The surface this binder covers on UPF0342 protein GX532_01655, a protein from Bacillota, is almost entirely helical. It mixes greasy side chains with polar and charged ones, so a good partner needs oily contacts and hydrogen bonds in the right places. Every structure and every binding outcome below is computed; nothing here was measured at the bench.

Target sequence: MIYDQAHKLARAIRASSEYRDLKAAQKQLEKNEESQKVLHDFQAKQFEIQTLQMLGQEVSLEKKEEFEKMSEVLQFHPTVQDYLQAEYRMIKIMGDIQKIITDALGLDRFEVEE

Starting nanobody: QVQLVESGGGLVQAGGSLRLSCAASGYTFGILNVGWYRQAPGKERELVAGIRVLSGITYYADSVKGRFTISRDNAKNTVYLQMNSLKPEDTAVYYCAAVVLFEGDTAYWGQGTQVTVSS

A model of the two together, with the target as the first chain:
Amino acid sequence: MIYDQAHKLARAIRASSEYRDLKAAQKQLEKNEESQKVLHDFQAKQFEIQTLQMLGQEVSLEKKEEFEKMSEVLQFHPTVQDYLQAEYRMIKIMGDIQKIITDALGLDRFEVEE
Amino acid sequence: QVQLVESGGGLVQAGGSLRLSCAASGYTFGILNVGWYRQAPGKERELVAGIRVLSGITYYADSVKGRFTISRDNAKNTVYLQMNSLKPEDTAVYYCAAVVLFEGDTAYWGQGTQVTVSS
């Protein structure tokens, strides 16, 4: 019974606008090598800045300004913008689902014996 | 809420290869990226390679470009770091970390695996 509900949830996710928009955006990116490079450079810079934050290191003003410039360039690349929005929305809906489950169980973390 | 377990470390001669694995379990929903980091004795932990989960876009530190390859096996919830042409300077404890897009940018770290490259 519980696994039947899990499968129903999986089908609902696949039918969602979040999933469909993500797949459509991925298709458009596959057709445009310039957009792929723009996305690559943008996400690589995000990774670098996020790493500094994770390690408690200062993000320099220079790096912040460079990232802001990259973000502004995105307005000229609607294929990349569409993908980034779809990626965020997909991650968010999955996180929201996880939170619903976690809240219902009252678990902060899983610590069951394996 | 995400548990990460590294494996594949060991002792290898310079010029050799190792393949590290980072197995994820628990609540893996919302993982944005997975990265491999390393910390040599007396040095700060540094990013070596990373992969953005949905896009598949990879990042490499300049010191490892062309020698290391990060990849993901979706069926196993595992991220790999293939390390080729190893140098003594690559000696470090290697950690994987996952960033999760829940309530901020929460990072979950593995316990680390030792890589030692002898000359």

Numbering simply counts along each chain shown, so it doesn't follow the usual antibody schemes. Two stretches of the target dominate: L39 to Q57, and Y83 to T102. In the starting model, binder residues N33 and L47 rest against target F47, while V99, A107 and W109 meet M54. Binder R52 pairs with target E87, L54 lies against M90 and I91, and F29 covers M94 and Q98. This design is the first incumbent. Each mutant is compared with the incumbent of the moment and replaces it only if it is predicted to be better.

## Mutant 1: I51D and Y59K

What verdict would you give I51D with Y59K for binding the target? Both positions are in CDR2. I51 sits loosely near target F47, and Y59 lies against A44.

Result: Strongly unfavourable; predicted binding drops a long way, and the incumbent stays. The model no longer places either new side chain reliably. A likely reason is that both mutations put charge beside apolar target residues, though the pair can't be separated.

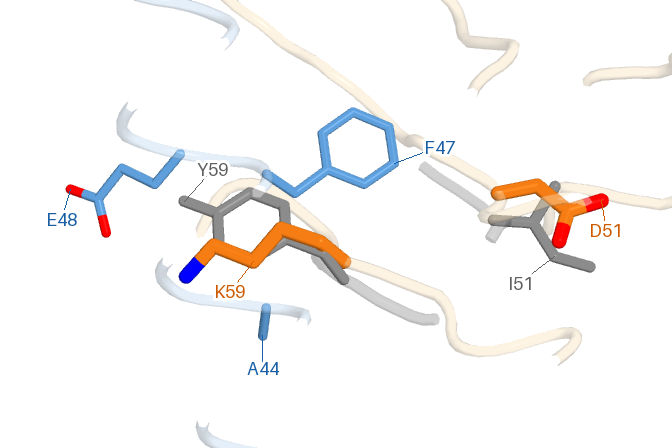
I51D and Y59K near target A44, F47 and E48, with old side chains gray, new ones orange and target residues blue. Only one of the repeated predictions is pictured each time, with dashes for its possible hydrogen bonds; the text counts only contacts that most of the models share.

## Mutant 2: G35Y and D105T

Predict the outcome of G35Y plus D105T on complex formation with the target. G35, in CDR1, is only loosely near F47; D105, in CDR3, has a similarly faint contact with Q50.

Result: Complex formation is predicted to be essentially unaffected, so the incumbent stays. Y35 gains a hydrogen bond to Q43 and stacks against F47, and T105 makes a backbone hydrogen bond to Q50. But N33 and L47 lose their packing against F47, and R45 loses L55. Gains and losses probably cancel.

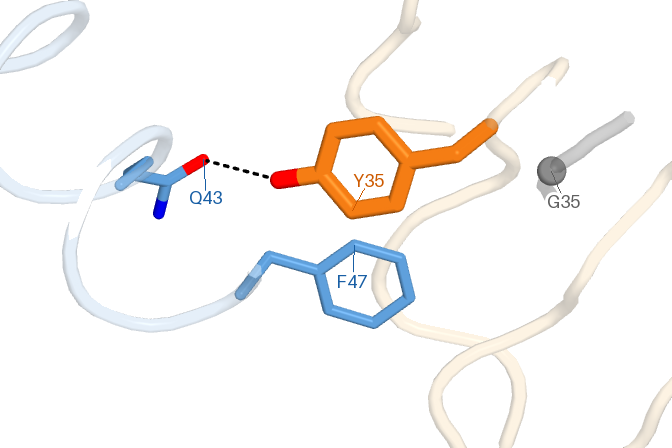
G35Y beside target Q43 and F47.

## Mutant 3: I51F

Is the binding of the binder to the target predicted to be lower or higher after I51F? The old isoleucine makes only slight contact with F47.

Result: Neither; essentially the same, and the incumbent stays. F51 has the same slight contact with F47. Elsewhere, F102 picks up K99 while T58 loses its backbone hydrogen bond to H40. One apolar side chain has replaced another, which may be why little changes.

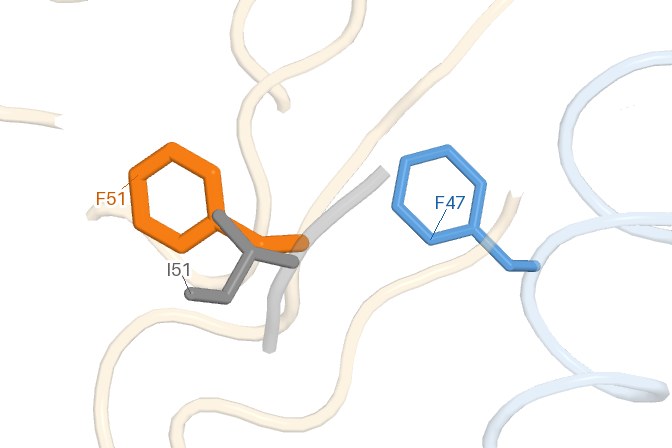
I51F beside target F47.

## Mutant 4: N33Y and R52L

Is N33Y together with R52L expected to increase the affinity of the binder for the target? N33, in CDR1, touches F47 and hydrogen-bonds to Q50. R52, in CDR2, lies on Q43 and E87, hydrogen-bonds to Q46 and forms a salt bridge with E87.

Result: No; a large decrease is expected, and the incumbent stays. The predicted placement of both residues becomes unreliable. Leucine can't form side-chain hydrogen bonds or a salt bridge, which probably hurts, but N33Y changed at the same time and may share the blame.

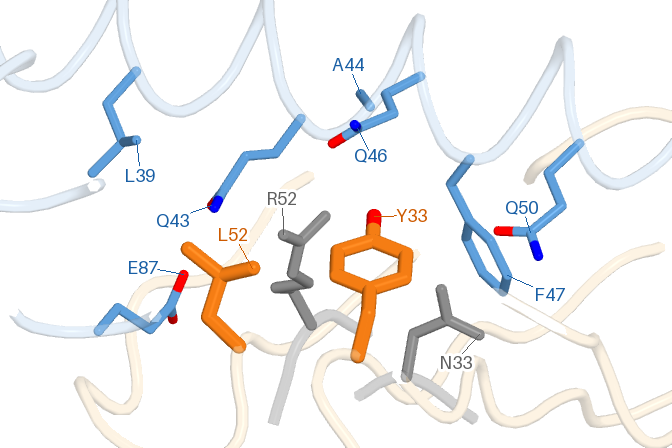
N33Y and R52L among target L39, Q43, A44, Q46, F47, Q50 and E87.

## Mutant 5: I57S

What verdict would you give I57S for binding the target? I57, in CDR2, covers L39 and H40.

Result: Neutral; predicted binding is flat, and the incumbent stays. S57 gives up that apolar contact and hydrogen-bonds to Q43 instead, while T58 loses its backbone hydrogen bond to H40. The new polar contact may make up for what is lost.

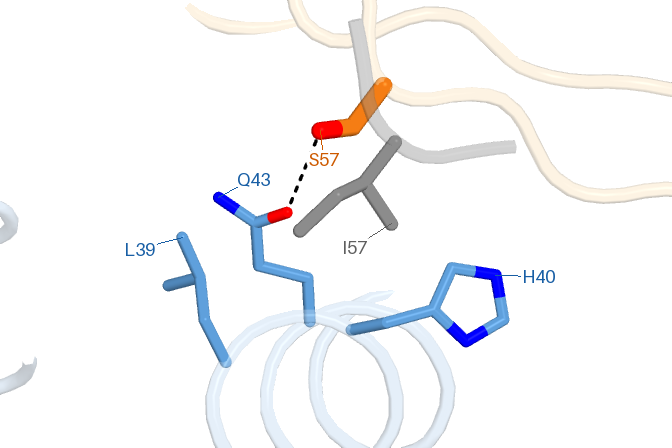
I57S beside target L39, H40 and Q43.

## Mutant 6: G26R

Predict the outcome of G26R on complex formation with the target. G26, at the start of CDR1, has no lasting contact with the target.

Result: Predicted to leave complex formation unaffected, so the incumbent stays. The arginine finds no stable partner either, so the interface has little reason to respond.

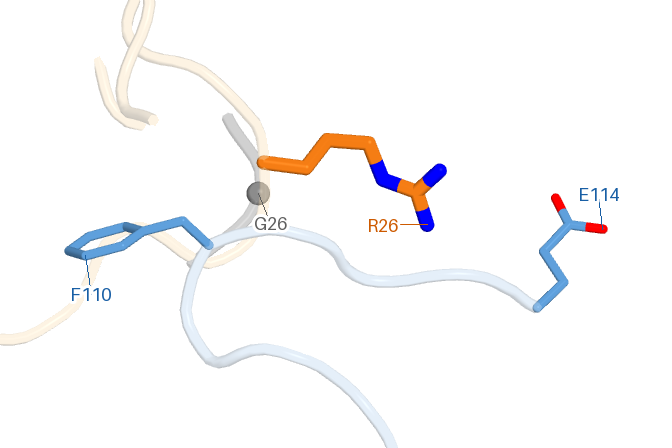
G26R, with target F110 and E114 drawn.

## Mutant 7: S55G and L101S

Is the binding of the binder to the target predicted to be lower or higher after S55G and L101S? S55, in CDR2, contacts Y83 and makes a backbone hydrogen bond to it. L101, in CDR3, nestles against Y88 and I91.

Result: Lower, so the incumbent stays. G55 keeps only faint contact with Q26 and Y83, and S101 has no steady partner, although Y27 now reaches T102. Both mutations trim side chains, so lost contact is a plausible cause. Which one matters more is unresolved.

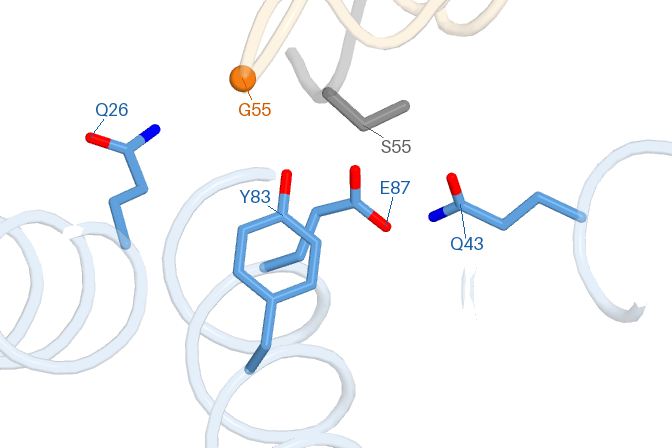
S55G beside target Q26, Q43, Y83 and E87.

## Mutant 8: D105N

Is D105N expected to increase the affinity of the binder for the target? D105 has only a glancing contact with Q50.

Result: No; no change is expected, and the incumbent stays. N105 sits just as lightly near Q50. The mutation removes a negative charge, but that charge had no firm partner to lose.

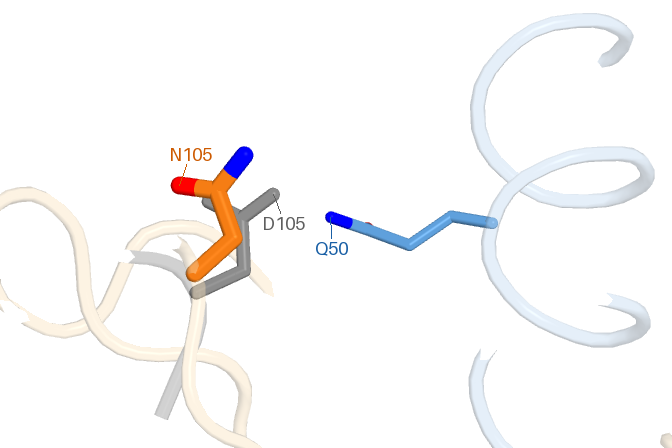
D105N beside target Q50.

## Mutant 9: G35S and G50H

What verdict would you give G35S with G50H for binding the target? Both glycines, one in CDR1 and one at the edge of CDR2, lie loosely near F47.

Result: Unfavourable; predicted binding goes down, and the incumbent stays. Neither new side chain can be placed with confidence, so the contacts don't explain the loss. A much larger residue at 35 was tolerated in G35Y with D105T, so size there is not an obvious culprit.

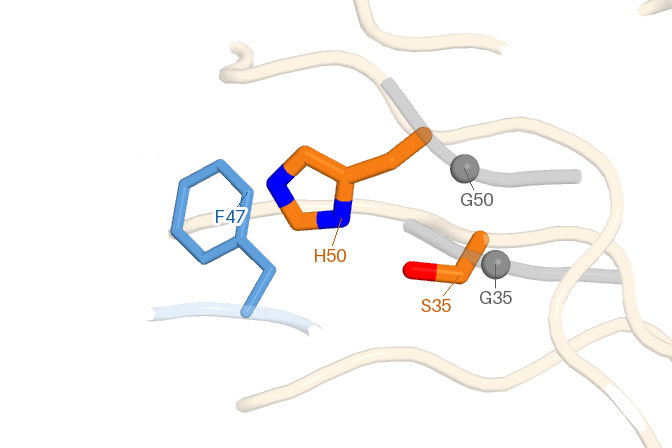
G35S and G50H near target F47.

## Mutant 10: Y59W and V99L

Predict the outcome of Y59W plus V99L on complex formation with the target. Y59 covers A44, and V99, in CDR3, contacts Q50 and M54.

Result: Complex formation is predicted to be favoured. Both mutations are carried forward in a new incumbent. W59 and L99 keep the same partners as before, and F102 gains contact with Y88. The larger apolar side chains may simply fill these spots better, but their effects are not separated.

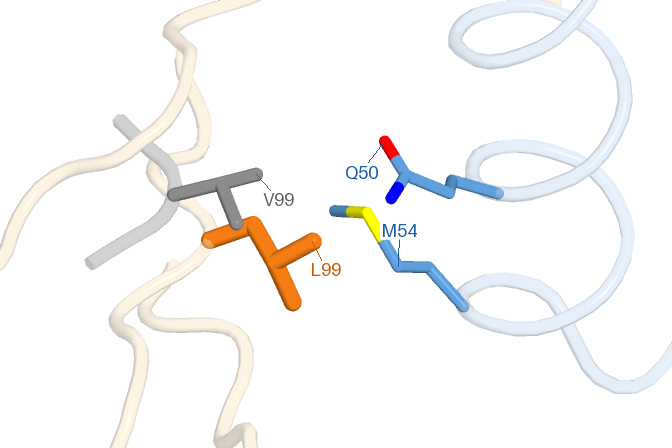
V99L beside target Q50 and M54.

## Mutant 11: L54K

Is the binding of the binder to the target predicted to be lower or higher after L54K? In the incumbent, L54, in CDR2, sits against L22, E87 and M90.

Result: Far lower, so the incumbent stays. K54 now lies on I91, the whole pose shifts, and residues 26, 28 and 29 lose their backbone hydrogen bonds to Q98. A charged lysine is probably a poor replacement for leucine in such a greasy spot.

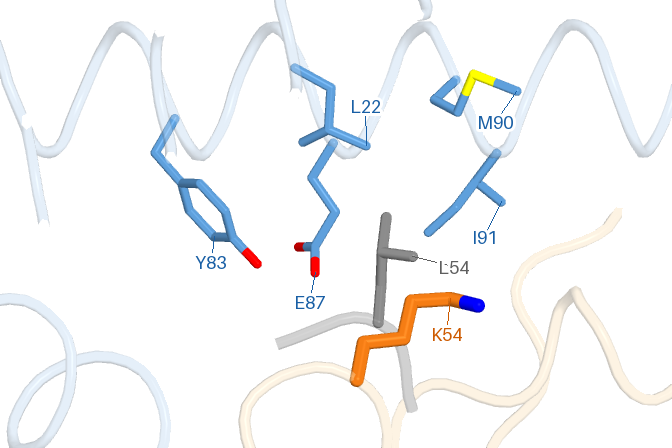
L54K among target L22, Y83, E87, M90 and I91.

## Mutant 12: G30S

Is G30S expected to increase the affinity of the binder for the target? G30, in CDR1, only skims I91 and Q98.

Result: No; no change is expected, and the incumbent stays. S30 has no steady partner, while W109 gains contact with M54. Little was at stake at this position, which fits the flat result.

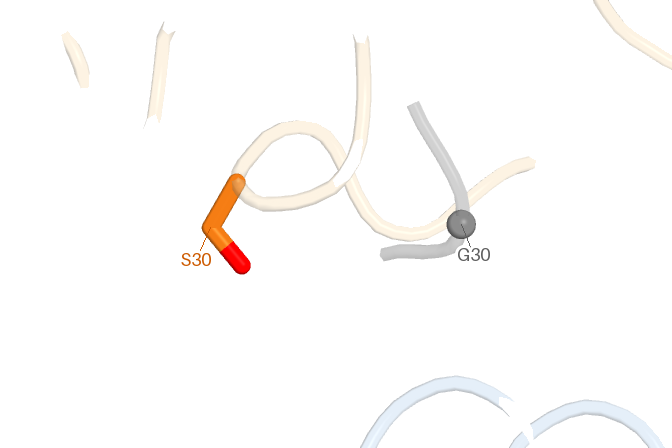
G30S, with the old binder laid onto the new pose and no target residue close enough to draw.

## Mutant 13: R52Y

What verdict would you give R52Y for binding the target? In the incumbent, R52 touches Q43, hydrogen-bonds to Q46 and forms a salt bridge with E87.

Result: Favourable; predicted binding goes up, and R52Y joins the incumbent. The Y52 side chain hydrogen-bonds to the backbone of Q43 and F47, keeps its bond to Q46, and packs against both Q43 and F47. L32 now reaches E87 and I91, and W59 hydrogen-bonds to E48. Some contacts of L54, L99 and F102 disappear. Tyrosine offers both an aromatic face and a polar group, which probably outweighs the lost salt bridge.

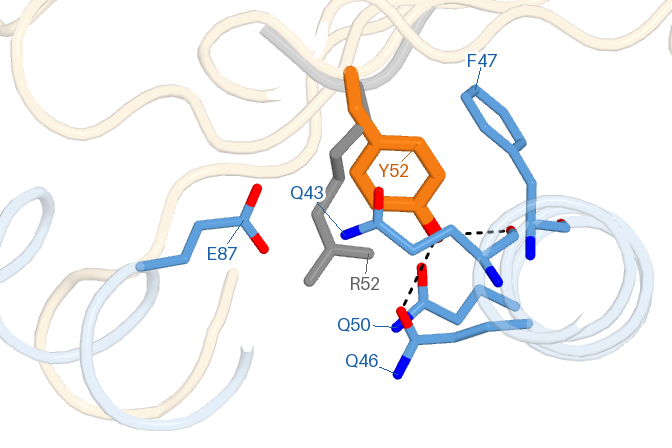
R52Y among target Q43, Q46, F47, Q50 and E87.

## Mutant 14: V34I and S55M

Predict the outcome of V34I plus S55M on complex formation with the target. V34, in CDR1, is loosely near F47. S55 now hydrogen-bonds to Q43, in addition to its packing and backbone hydrogen bond with Y83.

Result: Complex formation is predicted to be strongly disfavoured, so the incumbent stays. The model can't settle either new residue. Methionine is bulkier than serine and lacks its hydroxyl, a plausible problem, but V34I was not tested alone.

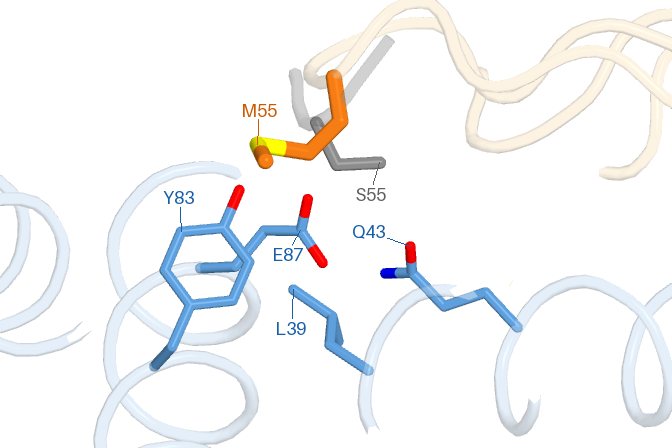
S55M among target L39, Q43, Y83 and E87.

## Mutant 15: L32Y

Is the binding of the binder to the target predicted to be lower or higher after L32Y? L32, in CDR1, rests on E87 and I91.

Result: Lower, so the incumbent stays. Y32 leaves both partners for a faint contact with Q98, and the pose shifts. I31 gains I91 and M94, and Y37 gains M54, but N33 loses both F47 and its hydrogen bond to Q50. The larger, more polar tyrosine probably doesn't suit leucine's place.

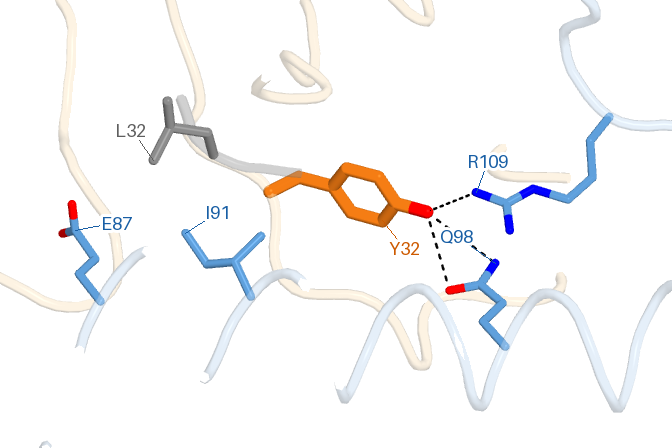
L32Y among target E87, I91, Q98 and R109.

## Mutant 16: F29L and T58I

Is F29L together with T58I expected to increase the affinity of the binder for the target? F29, in CDR1, covers M94 and Q98 and makes a backbone hydrogen bond to Q98. T58, in CDR2, is only lightly near H40.

Result: No; no change is expected, and the incumbent stays. L29 keeps all of the old contacts and I58 is as lightly placed as T58, though Y52 loses its hydrogen bond to Q46. Leucine is still apolar, which may be enough at 29.

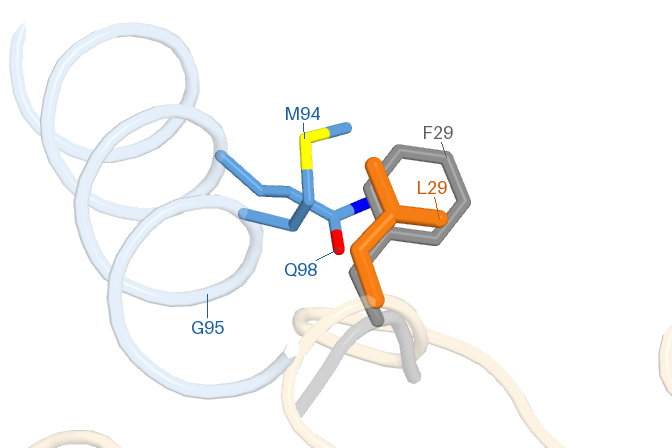
F29L beside target M94, G95 and Q98.

## Mutant 17: Y27Q and F29Q

What verdict would you give Y27Q with F29Q for binding the target? Y27, in CDR1, lies across Q98, K99 and T102, while F29 covers M94 and Q98 and makes a backbone hydrogen bond to Q98.

Result: Favourable; predicted binding goes up, and both mutations join the incumbent. Q27 trades its packing for a hydrogen bond to T102. Q29 keeps F29's contacts, while F102 loses K99. Polar glutamines probably suit this largely polar edge, though the pair can't be split.

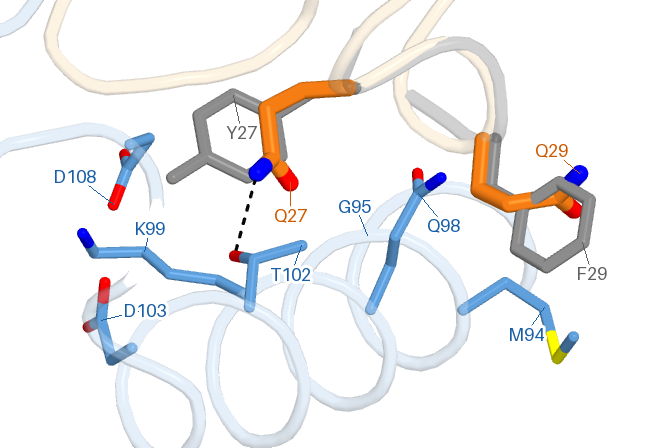
Y27Q and F29Q among target M94, G95, Q98, K99, T102, D103 and D108.

## Mutant 18: L101P

Predict the outcome of L101P on complex formation with the target. L101 sits against Y88 and I91.

Result: Predicted to leave complex formation unaffected, so the incumbent stays. P101 keeps only a weak contact with Y88. The leucine's packing therefore seems to add little here, perhaps because proline is also apolar.

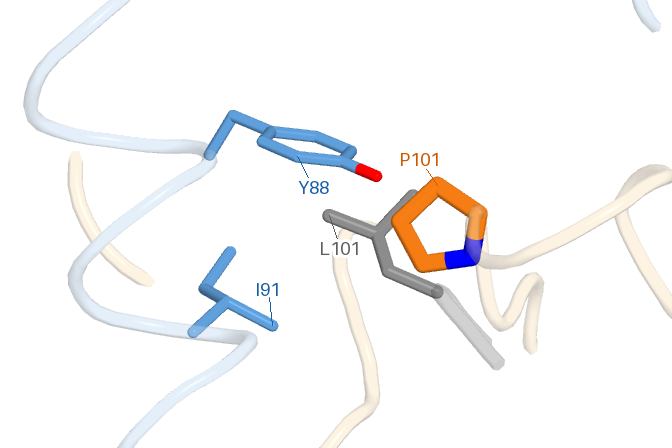
L101P beside target Y88 and I91.

## Mutant 19: G26W and N33D

Is the binding of the binder to the target predicted to be lower or higher after G26W and N33D? G26 now makes a backbone hydrogen bond to Q98, and N33 contacts F47 and hydrogen-bonds to Q50.

Result: Far lower, so the incumbent stays. W26 only grazes Q98. D33 still touches F47 but loses Q50. Residue 29 loses its backbone hydrogen bond to Q98, L32 loses I91, and W59 loses E48, while Y37 gains L55. Aspartate's negative charge may be a poor stand-in for the neutral asparagine, but G26W could contribute too.

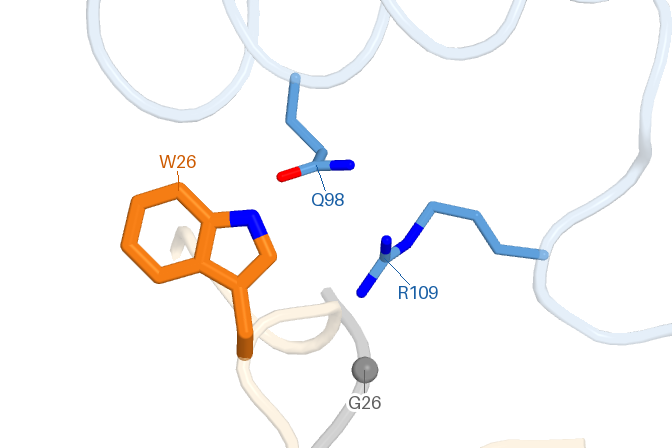
G26W near target Q98 and R109, with the old binder laid onto the new pose.

## The final design

The last incumbent is the best design overall. It carries Y27Q, F29Q, R52Y, Y59W and V99L, and is predicted to bind far better than the start, with a confidently modelled interface.

Final nanobody: QVQLVESGGGLVQAGGSLRLSCAASGQTQGILNVGWYRQAPGKERELVAGIYVLSGITWYADSVKGRFTISRDNAKNTVYLQMNSLKPEDTAVYYCAALVLFEGDTAYWGQGTQVTVSS

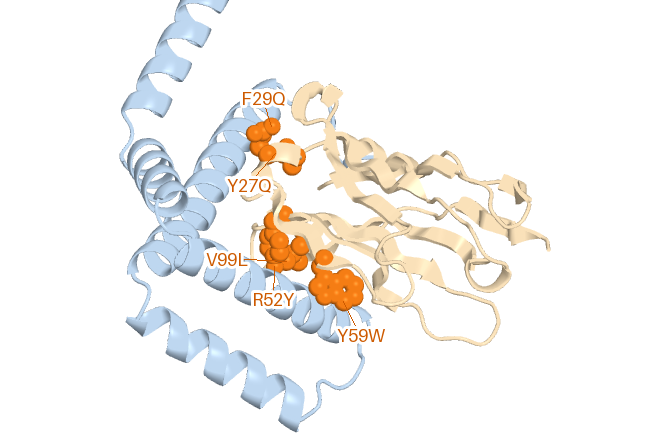
The whole final complex, with the target pale blue, the binder pale orange and the changed side chains as orange spheres.

## What this target wants from a binder

The predictions favor a CDR2 that is both greasy and able to hydrogen-bond. Position 52 wants a side chain that can do both against Q43, Q46 and F47: tyrosine beats arginine, while leucine appeared only in a pair that failed badly. Position 54 wants an apolar residue near M90 and I91, and lysine there is costly. Position 59 favors a broad aromatic against A44. Serine is the safest choice at 55, since both pairs that replaced it did worse.

In CDR1, leucine suits position 32, against E87 and I91, better than tyrosine does. Asparagine looks best at 33, facing F47 and Q50, though its two replacements were each tested with a partner. Glutamines at 27 and 29 suit the polar edge around Q98 and T102, and leucine at 29 is tolerated. In CDR3, leucine at 99 does well near Q50, though it was tested only alongside Y59W.

Other positions are more forgiving. Position 57 accepts isoleucine or serine, 51 accepts isoleucine or phenylalanine, and 30, 101 and 105 each tolerated at least one change. What to avoid is charge facing the apolar patches, as L54K shows most clearly, and swaps that leave a well-used polar residue without its hydrogen bonds.